Biochemist: An arginine near the target's C-terminus sits amid this site's helices. The target is an HPt domain-containing protein from Colwelliaceae: MDFLDDTLIEQYLDVLGFDVFLQTVALYVEQSSIYLQQLDQAIEQQDYAMWQESCHILKSASGNTGLKQVFSKAGELEYSTQEFTKLAQGLAELKQLNKVSIERIQKRLA

The starting antibody Fv is: VH: QVQLQQSGTELVMPGASVKMSCKASGYNFKYSRMHWVKQRPGQGLEWIGSIYPVRDKISHNEKFKGKATLTVDESSSTAYMQLSSLTSEDSAVYFCSRGVGGDGIMDYWGQGTSVTVSS VL: DIVLTQSPAILSVSPGERVSFSCRASQNINDELHWYQQRTNESPRLIIKYATELVSGIPSRFSGSGSGTDFTLSINSVESEDIADYYCQQTFTDSITFGGGTKLELK

Structural biologist: That arginine is R108. Numbering runs sequentially along each chain; antibody residues carry VH or VL, and the rest are the target's. Every structure and binding effect here comes from a model, with nothing measured.

Biochemist: Is VH R55K, in CDR-H2, enhancing, neutral or detrimental?

Structural biologist: Neutral, by prediction, so the starting design remains the template. Lysine keeps arginine's packing on F18 and hydrogen bond to the A110 backbone, trading the bond to L109 for packing on A110. Either long, positive side chain seems to suit.

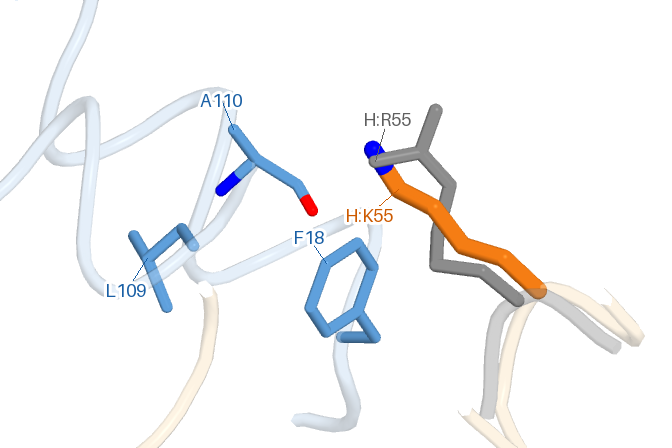
VH R55K beside target F18, L109 and A110, with the old side chain gray, the new orange and target residues blue. Throughout, dashed lines are the polar contacts of just the one model drawn; the text counts only contacts that most of the models share.

Biochemist: How would binding shift with VH Y27L/Y52F, in CDR-H1 and CDR-H2?

Structural biologist: It would probably strengthen, and this becomes the template. VH 27 loses a faint contact with E10, and VH 52 its hydrogen bond to the R108 backbone. Meanwhile, VH V100 and VH D103 engage R108, the latter through a salt bridge. That rearrangement may explain the gain, though neither mutation is isolated.

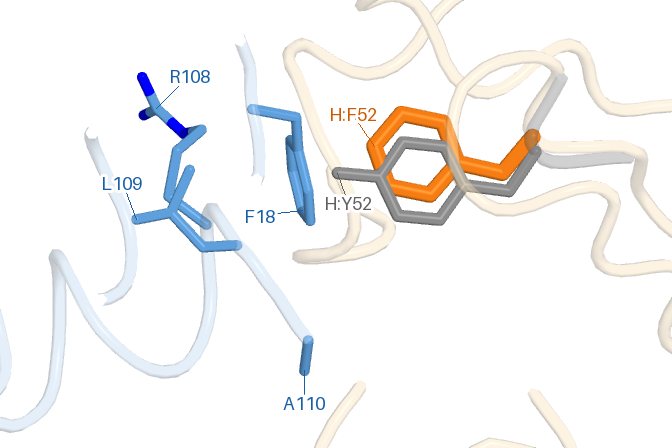
VH Y52F near target R108 and A110.

Biochemist: Characterise the outcome of VH G101W/G102Q, in CDR-H3.

Structural biologist: Severely impaired predicted binding. Tryptophan packs against I9, E10, L13 and R108, and glutamine bonds to the L109 and A110 backbones. However, the backbone hydrogen bonds from VH 100 and VH 102 to R108 disappear. The loop may need glycine's flexibility to make them.

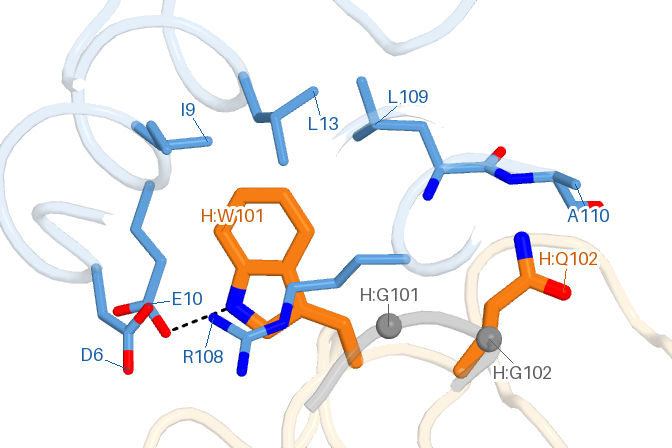
VH G101W/G102Q among target I9, E10, L13 and R108.

Biochemist: How do you classify VH F52N/D103N?

Structural biologist: Strongly detrimental in the model. VH 52 loses its already marginal contacts. In CDR-H3, neutral VH N103 gives up aspartate's salt bridge to R108 and only grazes K107. Losing charge beside these basic residues is a plausible cause.

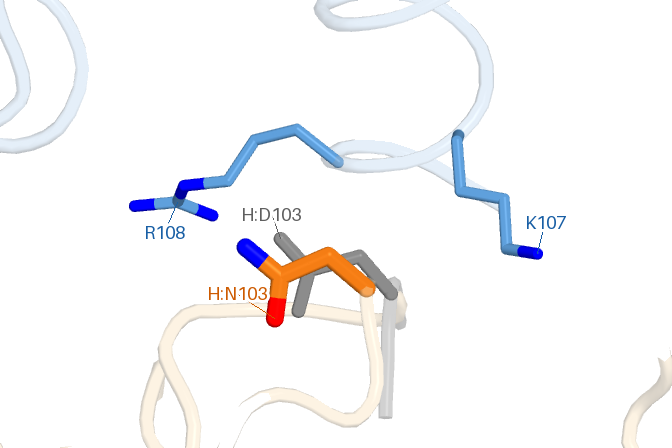
VH D103N beside target K107 and R108.

Biochemist: What would VH V100P with VL Y50S do?

Structural biologist: Binding would likely weaken. Proline preserves valine's contacts with R108, while serine, in CDR-L2, replaces ring packing on R104 with a hydrogen bond. VH Y31 also loses its bond to the L13 backbone. Lost packing or a stiffer loop could be responsible.

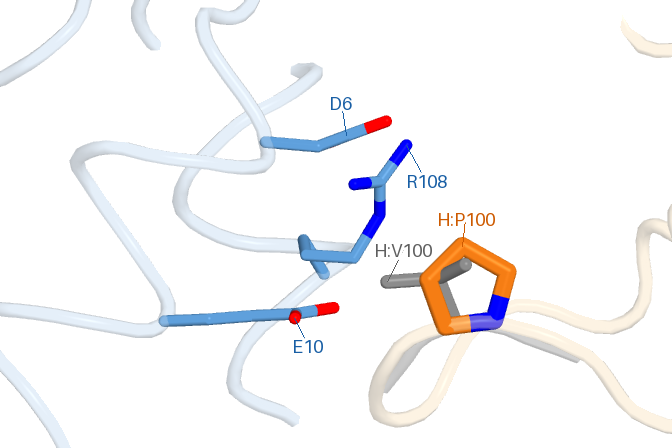
VH V100P near target D6, E10 and R108.

Biochemist: And the outcome of VH R55K/V100F?

Structural biologist: Improved predicted binding, giving a new template. Valine engaged only R108; phenylalanine loses the backbone bond there but packs across D6, I9, E10, L13 and R108. Lysine rests on F18 and A110, without arginine's hydrogen bonds. Since VH R55K alone was neutral earlier, the ring probably supplies the gain.

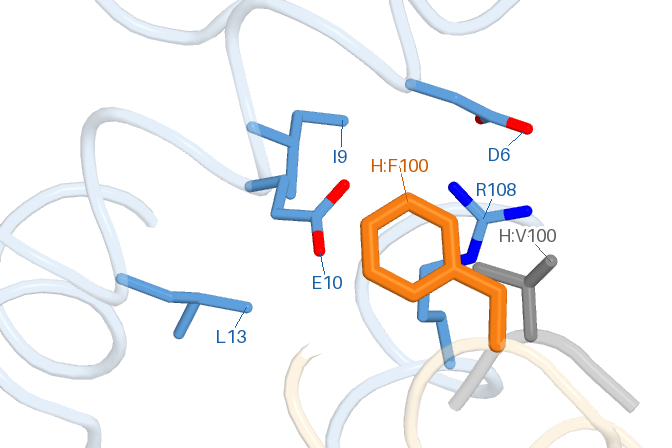
VH V100F against target D6, I9, E10, L13 and R108.

Biochemist: Where does VH G101R/G102E fall?

Structural biologist: It is predicted to be highly detrimental. The model cannot place this variant reliably, so its contacts are unknown. The glycines lay against R108, where large, charged replacements may not fit.

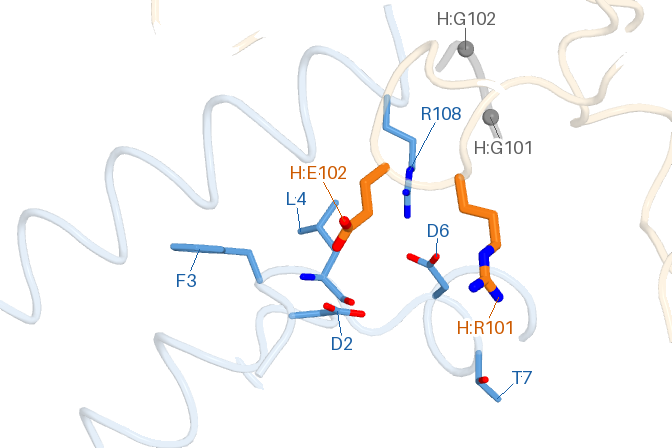
VH G101R/G102E laid onto the template's pose, near target D6 and R108.

Biochemist: How would binding respond to VL Y50N/E53Y, in CDR-L2?

Structural biologist: It would probably weaken sharply. Asparagine still packs on R104. Tyrosine contacts M1 and F3 and removes glutamate's awkward proximity to D2, but sacrifices its salt bridge to R104. That bridge, or the ring at VL 50, apparently matters more.

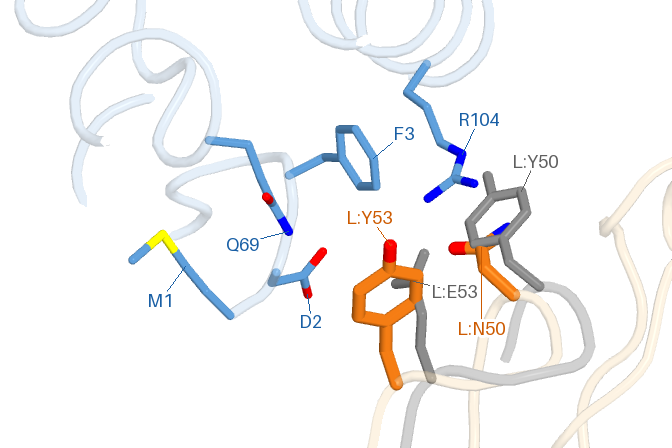
VL Y50N/E53Y near target M1, D2, F3 and R104.

Biochemist: Characterise VH Y31Q/D103N.

Structural biologist: Greatly impaired binding is expected. In CDR-H1, glutamine packs on L13 and bonds to its backbone, but loses tyrosine's contact with F18. Asparagine again forfeits the R108 salt bridge. New polar contacts elsewhere seem unable to compensate.

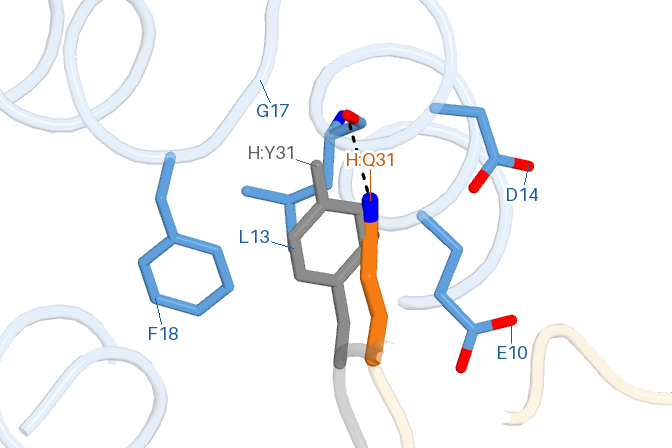
VH Y31Q near target L13 and F18.

Biochemist: How does VH Y31F classify?

Structural biologist: Enhancing, by prediction, and it joins the template. The ring keeps L13 and F18 and adds R108 and L109. Shedding the hydroxyl plausibly lets it settle into this largely hydrophobic patch. VH R98 also gains a salt bridge to E10, and VH F100 a backbone bond to R108.

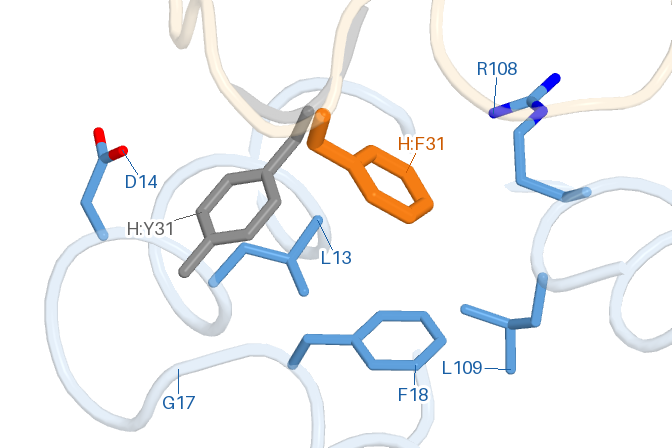
VH Y31F among target L13, F18, R108 and L109.

Biochemist: What shift would VH K55F/D103Y bring?

Structural biologist: Probably a steep weakening, with no dependable pose to inspect. Lysine packed on F18 and A110, and aspartate paired with R108. Bulky rings in their place could cost both fit and charge pairing.

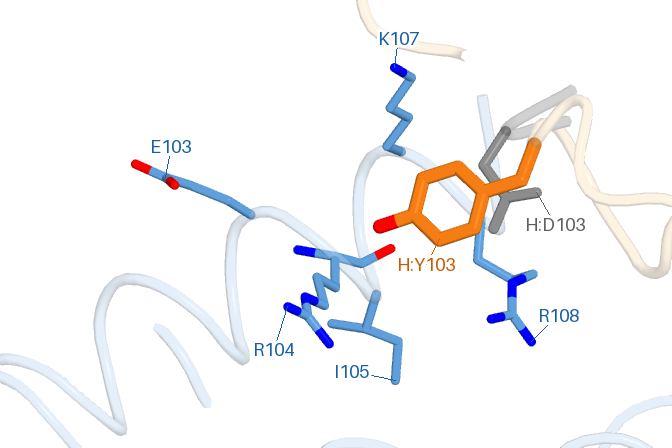
VH D103Y near target R104, K107 and R108.

Biochemist: What comes of VH L27Y with VL F92H?

Structural biologist: Badly impaired binding, as modelled. VH 27 skims E10 either way, and VL 92, in CDR-L3, loses a faint contact with K107. Those changes explain little. The damage may be indirect: VH F31 slips off its packing on R108 and L109, and VH F100 off I9.

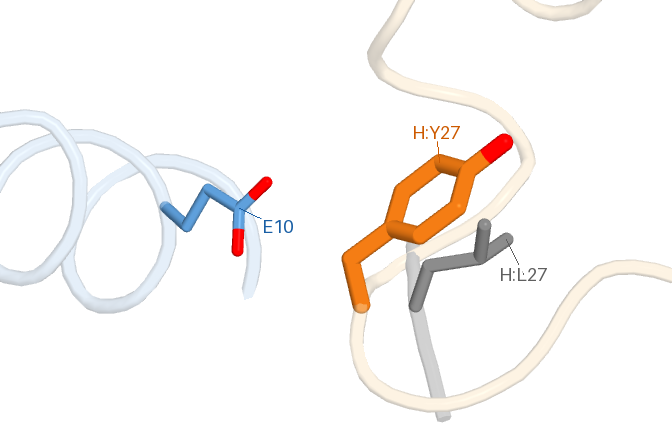
VH L27Y beside target E10.

Biochemist: Classify VH V54Y, in CDR-H2.

Structural biologist: Detrimental, the model suggests. Tyrosine packs on F18 as valine did, while VH K55 loses packing on A110 and VH N28 on E10. The extra bulk may displace its neighbours.

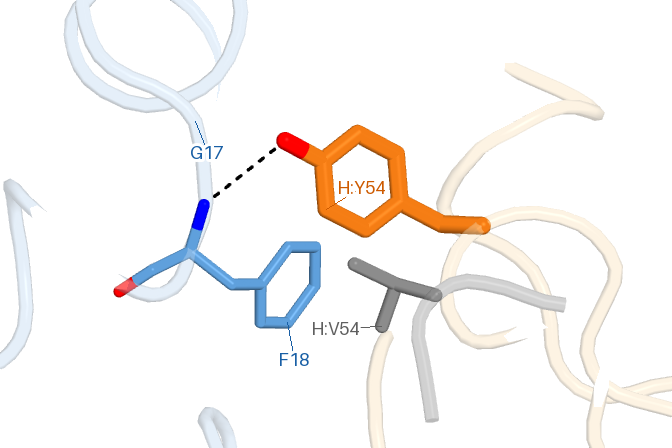
VH V54Y beside target G17 and F18.

Biochemist: How would VH K55V shift binding?

Structural biologist: It would likely weaken. Valine retains F18 but no longer reaches A110. Arginine and lysine both did, suggesting that length matters, perhaps with positive charge near the target's C-terminus.

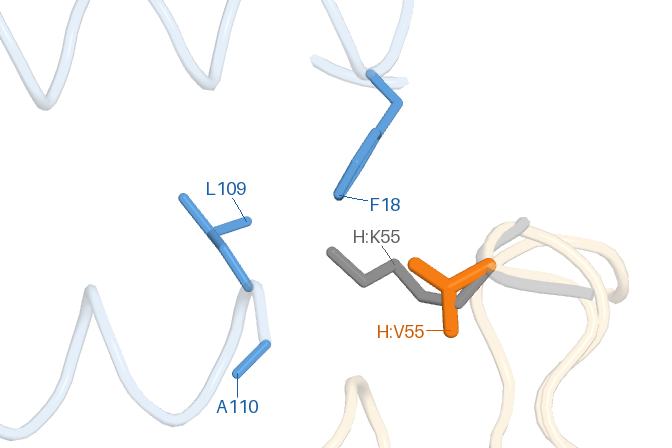
VH K55V near target F18, L109 and A110.

Biochemist: Characterise VH F52Y/F100L.

Structural biologist: A large predicted loss. VH 52 stays peripheral. Leucine keeps D6, E10 and the backbone bond to R108, but stops packing on I9, L13 and R108. VH F31 loses R108 and L109 too, so the rings may support each other.

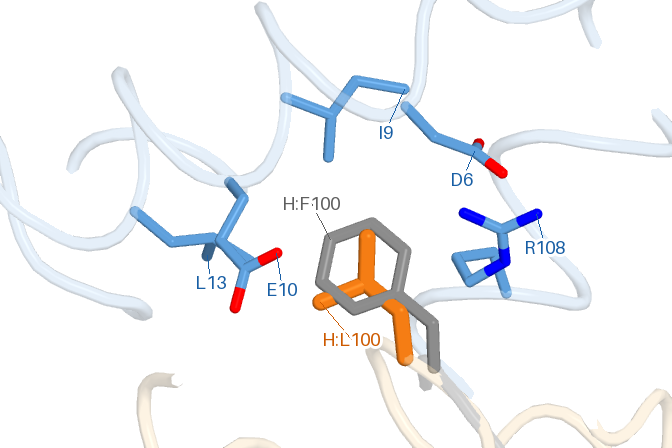
VH F100L near target D6, I9, E10, L13 and R108.

Biochemist: And how do you class VH L27R/F100Q?

Structural biologist: Very detrimental in the prediction. Arginine only brushes D14, where leucine brushed E10, and VH N28 loses its hydrogen bonds to both. Glutamine scarcely meets D6 and R108, probably a poor substitute for the ring's broad nonpolar face.

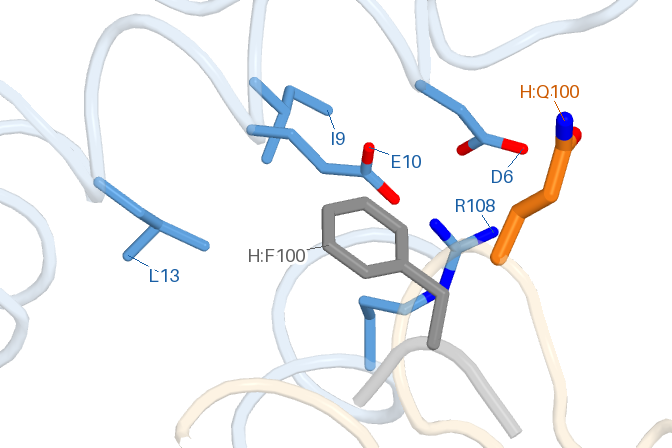
VH F100Q near target D6, I9, E10, L13 and R108.

Biochemist: Which design comes out best?

Structural biologist: The template carrying VH Y27L/Y31F/Y52F/R55K/V100F, predicted to bind far better than the start, with a confidently modelled interface: VH: QVQLQQSGTELVMPGASVKMSCKASGLNFKFSRMHWVKQRPGQGLEWIGSIFPVKDKISHNEKFKGKATLTVDESSSTAYMQLSSLTSEDSAVYFCSRGFGGDGIMDYWGQGTSVTVSS VL: DIVLTQSPAILSVSPGERVSFSCRASQNINDELHWYQQRTNESPRLIIKYATELVSGIPSRFSGSGSGTDFTLSINSVESEDIADYYCQQTFTDSITFGGGTKLELK

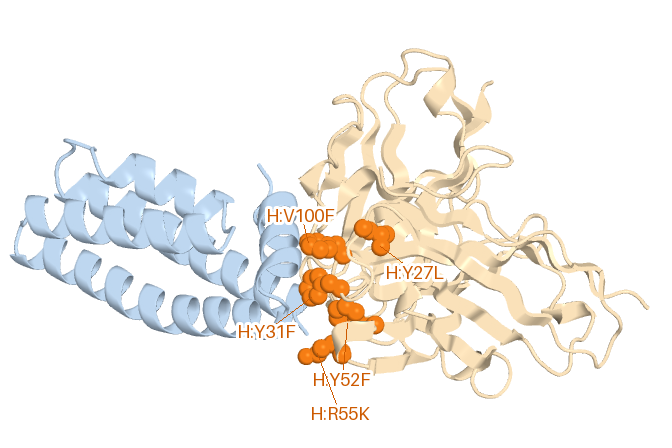
The final complex, with the target pale blue, the binder pale orange and side chains that differ from the start as orange spheres.

Biochemist: What does this target want from a binder?

Structural biologist: The predictions favor phenylalanines at VH 31 and VH 100, covering I9, L13, F18 and R108 between them. Beside F18, they prefer compact valine at VH 54 and a long, basic residue at VH 55. Around R108, they favor glycines at VH 101 and VH 102 and aspartate at VH 103, though these were only changed in pairs.

The best model also pairs VL D31 and VL E53 with R104, VL E32 with K107, VL K49 with D2 and VH R98 with E10. VL Y50 packs on R104, and VH N28 bonds to E10 and D14.

The predictions argue against crowding the glycines, removing acids that face the basic helix, or replacing the central rings with smaller or polar side chains. Added contacts seem worth little when they disturb the hold on R108.